The binder covered a patch on a thioredoxin family protein from a Candidatus Helarchaeota archaeon, made up of the segment around its Trp-Cys-Gly-Pro motif, a neighboring helical stretch and the loop that follows that stretch. The binder was a helical minibinder of 89 residues. All structures and effects on binding described here were computed, and none was measured.

Target sequence: MVKEFMEAEFKELIEKEPLVLVDYSAVWCGPCKMQHEVLDELEKKLDNVKIITIDIDKNLRMAQELSIHAVPTLQFFKDGKLVVFKTDEGDIDRLVGLRSADILEDLINRLAQQETEESA

Starting binder sequence: GEELEEEVLKDIKLFMSRMMYYLKYGDPEDEAELRESMEKMMETLEELLKEKGVSEEKAEELKREFRRMMKEKLEEFRKRMEKKKRKKR

A model of the two together, with the target as the first chain:
């Protein structure tokens, strides 16, 4: 079961864990319930990622500082750094909207086995 | 003080805008789902107002405004569903 975290615990976790998947959620958000089910399945299946949920209404300052305006929203942190994905439309640092287990599992496995891209 | 009150109002405004965005684009399946989301939104607002120590007078004002906004969205949803029912017939 994916655990809900508060802002203070979040900073410590990001530094501690090699790969973290963060689910920004709200209790009033219908699709967030489905996202939680997907994440619970992934947590049971995978051991190469730490998955957490942050309730944006309980962590208003954090949500504001990170510009989380829609839920569900997902972010990855690898080796203490926010993961940025390059796309044709520019760089993105989050996935907005419900994402399937297949898509997330693929991303998790790729990120867990790759070094952060800094042009070695 | 006023600085705290304004910071709290800014948080509430952001909270409400995220909820309004969801109500506009979330595409609930039926009225029951929409009403459940709205009920939880009001509960979350009440908890936020209590946690932030907002005066009783201001809290009631904000809750009334939020209820008004939710009522408008519910009416818009009902009109869309009524339009769908006519096309199915």
């Amino acid at each position: 079961m994916v655990k809900e975290f508060m802002e203070a615990e979040f900073k410590e976790l990001i530094e501690k864990e090699p790969l973290v998947l963060v689910d920004y959620s709200a209790v009033w958000c219908g699709p967030c319930k489905m996202q939680h089910e997907v994440l619970d399945e992934l947590e049971k299946k995978l051991d190469n990622v730490k998955i957490i949920t942050i309730d944006i209404d309980k962590n208003l300052r954090m949500a504001q500082e990170l510009s989380i305006h829609a839920v569900p929203t997902l972010q990855f942190f690898k080796d203490g750094k926010l993961v940025v994905f390059k796309t044709d439309e520019g760089d993105i640092d989050r996935l907005v909207g419900l994402r399937s287990a297949d898509i997330l599992e693929d991303l998790i496995n790729r990120l867990a086995q790759q070094e952060t891209e800094e042009s070695a | 003080g006023e600085e705290l009150e304004e910071e709290v109002l800014k948080d509430i405004k952001l909270f409400m805008s995220r909820m309004m965005y969801y109500l506009k684009y979330g595409d609930p399946e039926d009225e029951a789902e929409l009403r459940e989301s709205m009920e939880k939104m009001m509960e979350t607002l009440e908890e936020l107002l209590k946690e932030k120590g907002v005066s009783e007078e201001k809290a009631e004002e904000l809750k009334r405004e939020f209820r008004r906004m939710m009522k408008e969205k519910l009416e818009e949803f009902r009109k869309r569903m009524e339009k769908k029912k006519r096309k199915k017939r």

In the starting model, binder helix 1 ran from target Arg61 and Leu60 toward Trp28, Pro31 and Ala70, while helix 2 also met Trp28 and reached Lys33 and Asp57. Each variant was made from, and compared with, the best design so far, termed the reference. All mutations were in the binder.

## Variant 1: Met41

The predicted outcome of p.Met41Glu for engagement of the target was a large loss. Met41, on helix 2, had rested against target Trp28, and the variant could not be placed with confidence. A carboxylate probably made a poor substitute for a nonpolar side chain beside the indole ring. The starting design remained the reference.

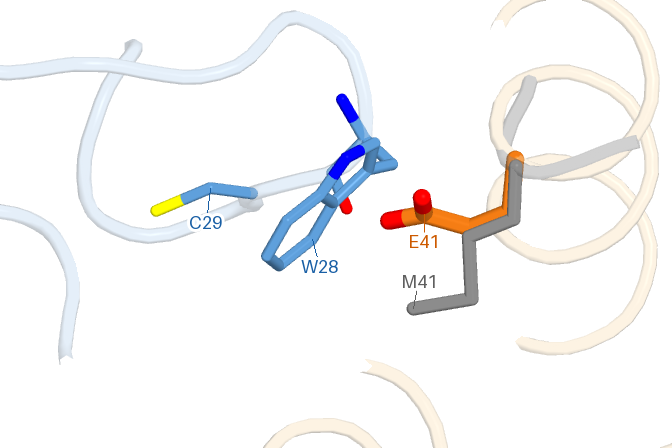
Close-up of p.Met41Glu laid onto the earlier pose, with the old side chain gray, the new one orange, and target Trp28 and Cys29 blue. Each close-up shows one of several predicted models, with close polar atoms joined by dashes; the text goes by what most predictions agree on, which may be fewer bonds.

## Variant 2: Ser37

Under p.Ser37Lys, modelled affinity fell sharply. The helix 2 serine had formed a hydrogen bond with the backbone of target Trp28, and no reliable complex emerged with lysine. The long, charged side chain presumably could not fit where a small hydroxyl had approached the main chain. The mutation was discarded.

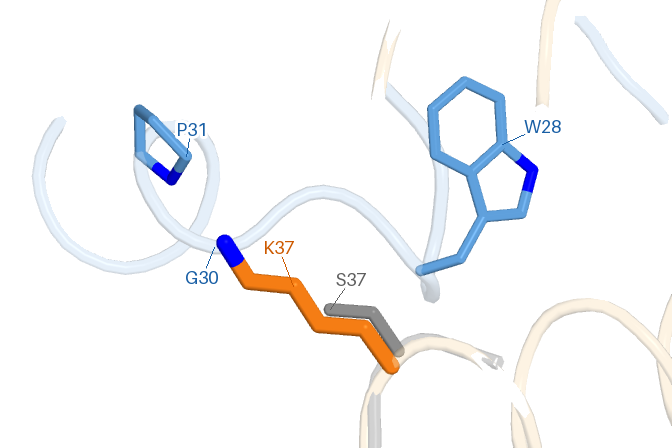
The p.Ser37Lys variant laid onto the earlier pose, beside target Trp28, Gly30 and Pro31.

## Variant 3: Glu7, Tyr22 and Glu33

For p.Glu7Gln + p.Tyr22Glu + p.Glu33Asp, the direction of predicted binding was steeply downward. On helix 1, Glu7 had formed a salt bridge with target Arg61, while Tyr22 had covered target Trp28, Cys29 and Pro31 and hydrogen-bonded to the Gly30 backbone. Glu33, on helix 2, had only grazed that glycine. The variant had no dependable pose and was set aside. Loss of the aromatic ring was a plausible cause, although the three effects could not be separated.

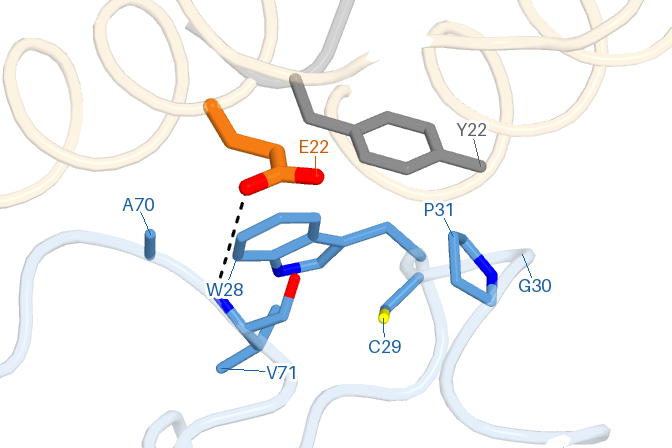
The p.Tyr22Glu site with target Trp28 to Pro31, Ala70 and Val71.

## Variant 4: Leu45

The p.Leu45Phe mutation seemed to help binding in the model. Neither side chain at this helix 2 position made a persistent contact with the target, so direct contacts did not explain the gain. The larger ring may have improved packing within the binder. This variant became the reference.

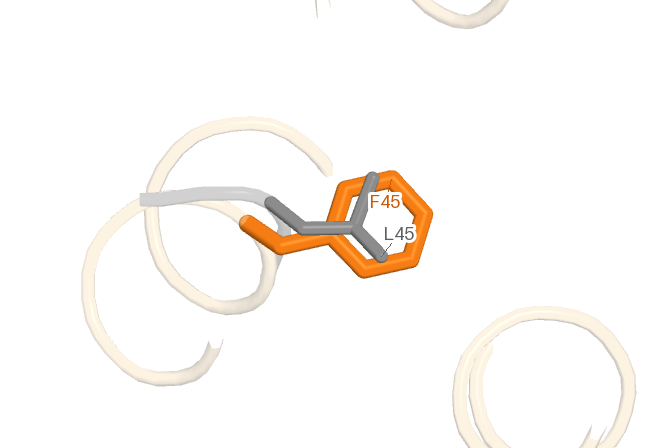
The p.Leu45Phe site, with no target residue near enough to be drawn.

## Variant 5: Tyr21, Glu33 and Leu48

For computed binding, p.Tyr21Asn + p.Glu33Gln + p.Leu48Lys was strongly detrimental. Tyr21, on helix 1, had lain against target Ala70. On helix 2, Glu33 had brushed target Gly30 and Pro31, and Leu48 had lightly touched target Leu60. No convincing complex was obtained, and the set was rejected. Polar replacements facing two nonpolar target residues may have been costly, but no single mutation could be blamed.

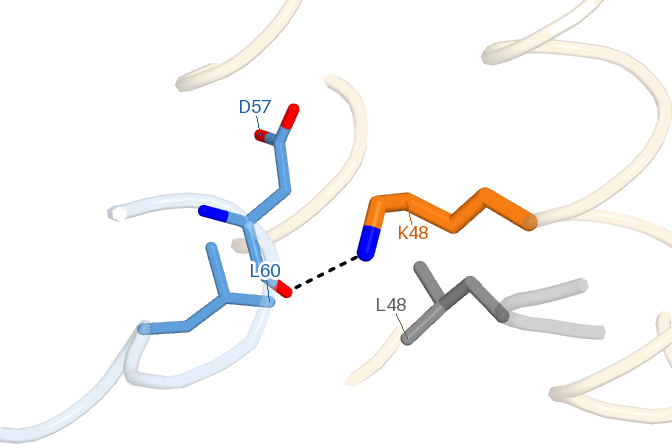
The p.Leu48Lys site with target Asp57 and Leu60.

## Variant 6: Tyr22 to alanine

The p.Tyr22Ala variant was predicted to bind less well and was dropped. Alanine still touched target Trp28, but the tyrosine's contact with target Cys29 and its hydrogen bond to the Gly30 backbone were gone. A methyl group apparently covered too little of this surface.

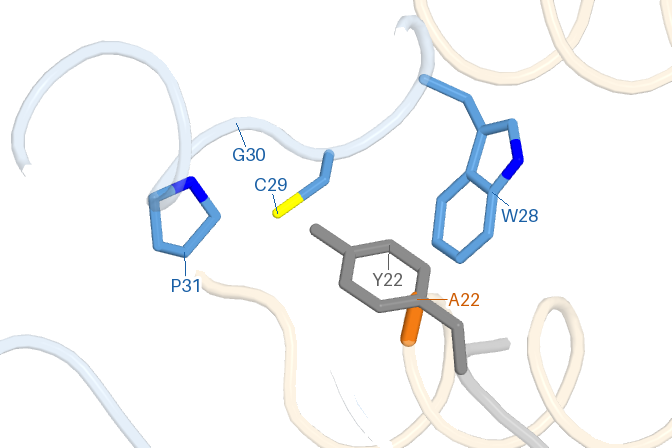
The p.Tyr22Ala site with target Trp28, Cys29, Gly30 and Pro31.

## Variant 7: Met19

The computed outcome of p.Met19Asp was a large loss of binding, and the reference stood. Met19 had contacted target Trp28 from helix 1, whereas the variant's placement was uncertain. As at binder position 41, the likely penalty came from removing a flexible nonpolar partner of the tryptophan and introducing a charge that is costly to strip of water.

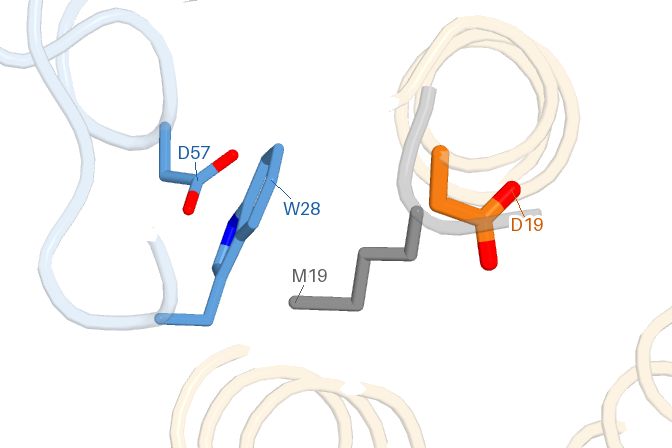
The p.Met19Asp site with target Trp28 and Asp57.

## Variant 8: Glu33, Glu36 and Met41

Under p.Glu33Asp + p.Glu36Ile + p.Met41Leu, predicted affinity moved far downward. Of these helix 2 residues, Glu33 had skimmed target Gly30 and Pro31, Glu36 had formed a salt bridge with target Lys33, and Met41 had leaned on target Trp28. The variant gave no trustworthy pose and was not kept. Isoleucine could not supply the ion pair, and branched leucine may have fitted the indole less well than methionine, but neither change was tested alone.

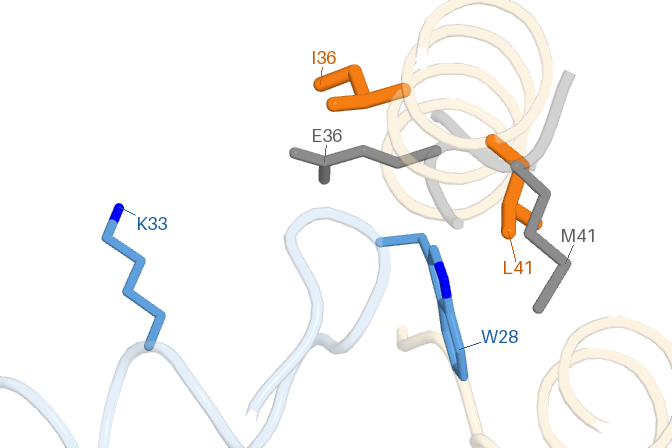
The p.Met41Leu and p.Glu36Ile sites with target Trp28 and Lys33.

## Variant 9: Asp11

With p.Asp11Asn, the direction of modelled binding was downward. Asp11, on helix 1, had lain against target Leu60 and formed a salt bridge with Arg61. Asparagine kept neither interaction and made only a glancing contact with target Gln64. Because the two side chains are similar in size, the charge appeared to be what mattered, and aspartate was retained.

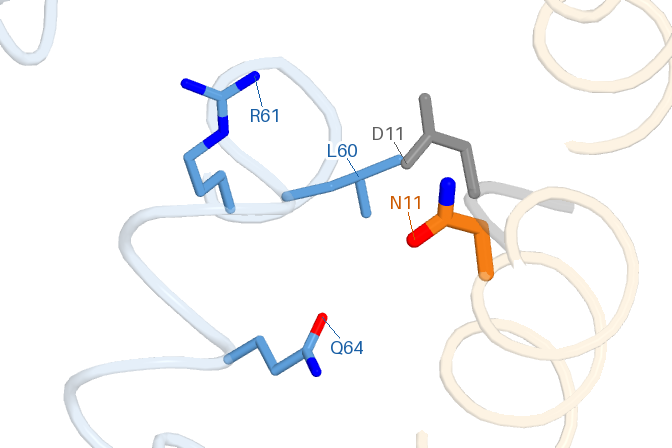
The p.Asp11Asn site with target Leu60, Arg61 and Gln64.

## Variant 10: Tyr22 to aspartate

The p.Tyr22Asp mutation seemed to hurt predicted binding severely and was discarded. Tyrosine had engaged target Trp28, Cys29 and the Gly30 backbone, but with aspartate the binder could not be positioned reliably. Alanine had been less damaging, which suggested that a charge here carried a cost beyond the loss of the ring.

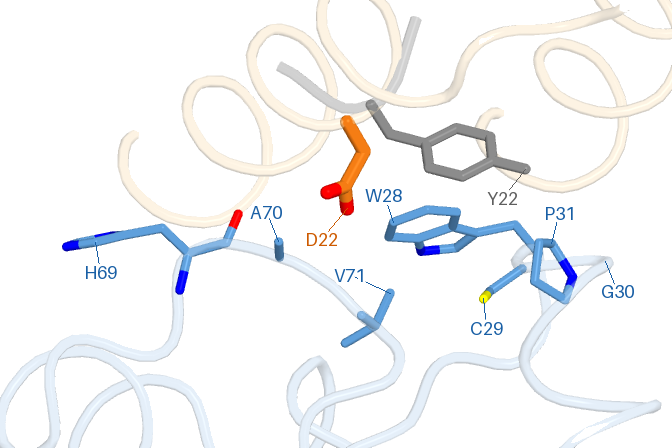
The p.Tyr22Asp site with target Trp28 to Pro31 and His69 to Val71.

## Variant 11: Phe15

For predicted binding, p.Phe15Leu was beneficial. Phe15, on helix 1, had rested on target Asp57, and leucine kept that contact while adding target Leu60. Binder Arg18 also gained a hydrogen bond to target Gln64. The smaller aliphatic side chain may have let the helix settle more closely. The new reference carried p.Phe15Leu + p.Leu45Phe.

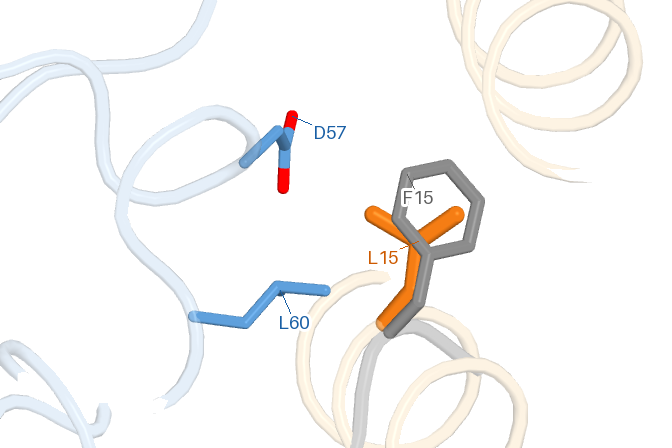
The p.Phe15Leu site with target Asp57 and Leu60.

## Variant 12: Tyr22 to phenylalanine

The p.Tyr22Phe variant showed no clear gain or loss in computed binding. Phenylalanine preserved the packing against target Trp28, Cys29 and Pro31 but lacked the hydrogen bond to the Gly30 backbone. The ring therefore seemed to contribute more than the hydroxyl. The reference kept tyrosine.

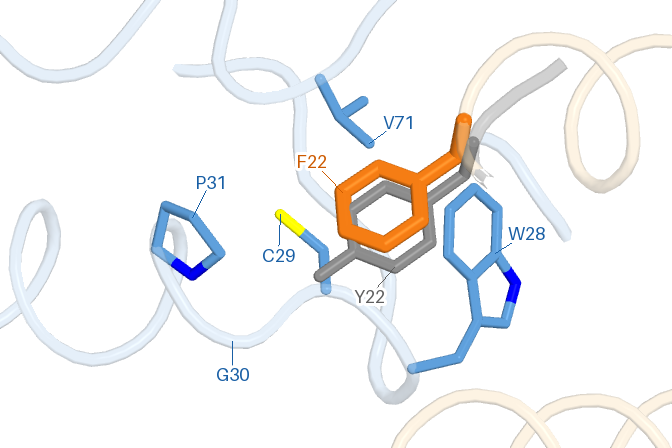
The p.Tyr22Phe site with target Trp28 to Pro31 and Val71.

## Variant 13: Glu7, Tyr21 and Leu48

The modelled outcome of p.Glu7Leu + p.Tyr21Thr + p.Leu48Ala for target engagement was a large loss. Glu7 had held target Arg61 through a salt bridge and a backbone hydrogen bond, whereas leucine scarcely reached it. The shorter Thr21 and Ala48 no longer maintained contact with target Ala70 and Leu60, respectively. Both ends of the interface thus lost contacts, although each mutation's share of the cost was unknown. None was carried forward.

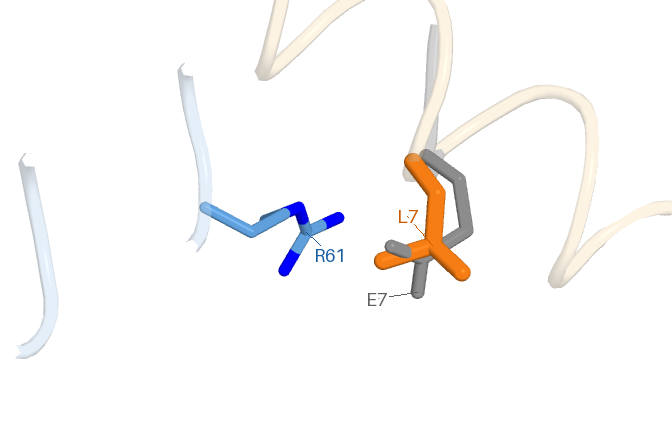
The p.Glu7Leu site with target Arg61.

## Variant 14: Tyr22 to isoleucine

Under p.Tyr22Ile, expected affinity dropped steeply, and the reference was unchanged. The tyrosine ring had spanned target Trp28, Cys29 and Pro31, while isoleucine yielded no credible binding arrangement. Since phenylalanine was tolerated and alanine did less harm, hydrophobicity alone seemed insufficient. The β-branched side chain may have fitted poorly where a flat ring had lain.

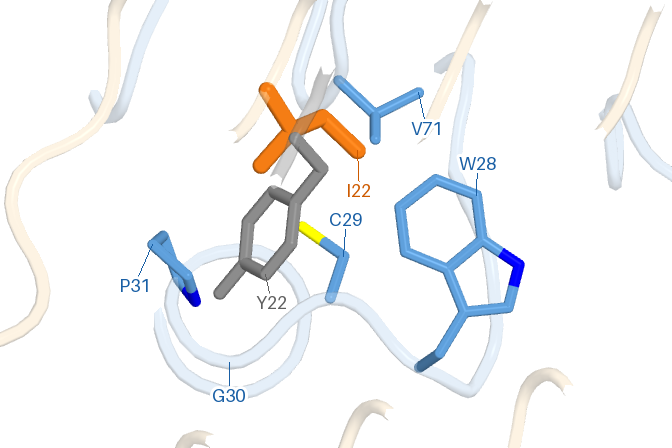
The p.Tyr22Ile variant laid onto the earlier pose, beside target Trp28 to Pro31 and Val71.

## Variant 15: Glu7, Arg18 and Tyr21

For p.Glu7Asp + p.Arg18Leu + p.Tyr21His, the direction of predicted binding was upward. Arg18, on helix 1, had touched target Ile56 and hydrogen-bonded to Gln64 and the Ile68 backbone. Leucine gave up those bonds and nestled against target Trp28, Ile56 and His69. Asp7 kept the backbone hydrogen bond to target Arg61 without the salt bridge, and His21 preserved the contact with target Ala70.

Elsewhere, binder Lys10 gained packing against target Arg61 and a hydrogen bond to Gln64, while binder Lys40 lost its contact with target Val27. Added nonpolar packing at binder position 18 was a plausible source of the gain, but it was not isolated. All three mutations entered the reference.

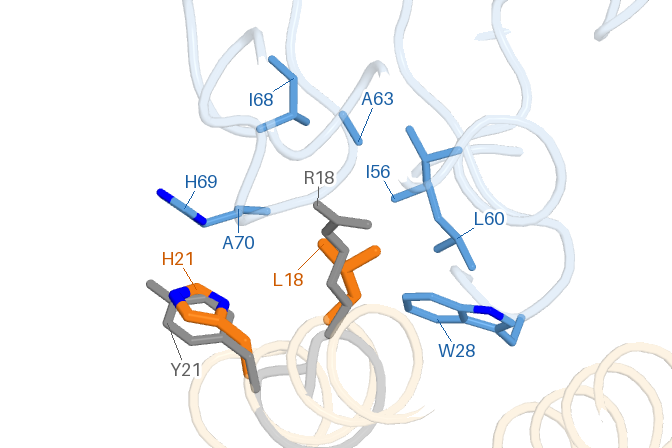
The p.Arg18Leu and p.Tyr21His sites with target residues including Trp28, Ile56, His69 and Ala70.

## Variant 16: Glu51

The p.Glu51Asp mutation seemed roughly neutral for modelled binding. Neither acidic side chain at this helix 2 position touched the target consistently, so shortening it probably changed little. Glutamate was retained.

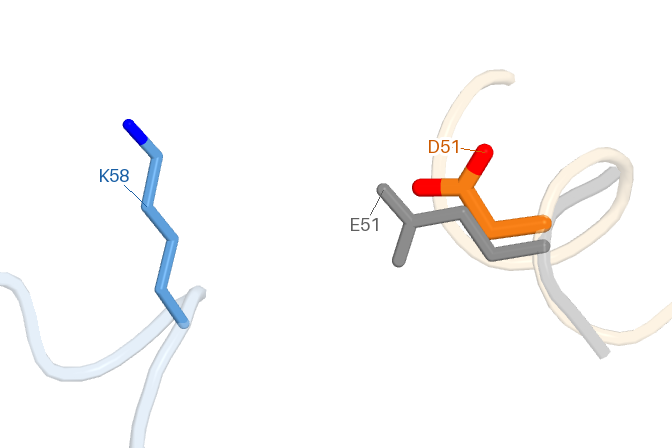
The p.Glu51Asp site with target Lys58.

## The resulting design and the target's preferences

Variant 15 was the best design overall, carrying p.Glu7Asp + p.Phe15Leu + p.Arg18Leu + p.Tyr21His + p.Leu45Phe. It was predicted to bind far better than the starting design, and its interface was modelled with confidence.

Final binder sequence: GEELEEDVLKDIKLLMSLMMHYLKYGDPEDEAELRESMEKMMETFEELLKEKGVSEEKAEELKREFRRMMKEKLEEFRKRMEKKKRKKR

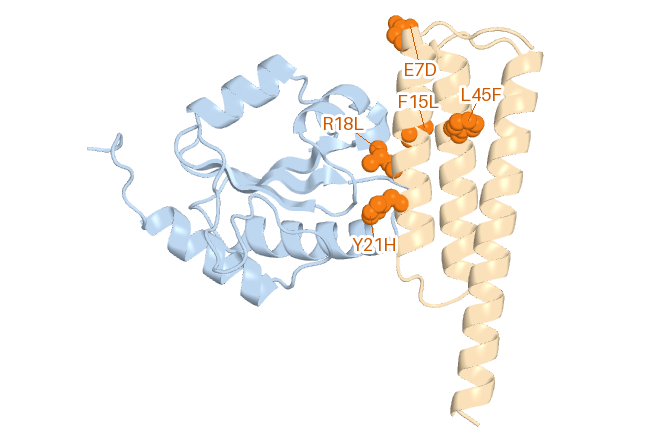
The whole final complex, with the target pale blue, the binder pale orange, and side chains that differ from the start as orange spheres.

The predictions favored a largely nonpolar enclosure for target Trp28, built from binder Leu18, Met19, Tyr22 and Met41 and flanked by Lys40 and Thr44. Binder position 22 was best served by an aromatic ring, either tyrosine or phenylalanine, and position 37 by a small serine able to bond to the target backbone. Target Leu60 was covered by binder Leu14, Leu15 and Leu48, with leucine preferred to phenylalanine at position 15, and target Arg61 favored a negative charge at binder position 11. The best design also kept a ring at position 21 against target Ala70, and phenylalanine at position 45, which made no lasting contact.

The predictions argued against acidic residues at binder positions 19, 22 and 41, lysine at 37, alanine or isoleucine at 22, and removal of the charge at 11. Replacing the ring at 21 with a small polar residue, or losing Leu48 or Glu36, also appeared unfavorable, although these changes were examined only in combination with others.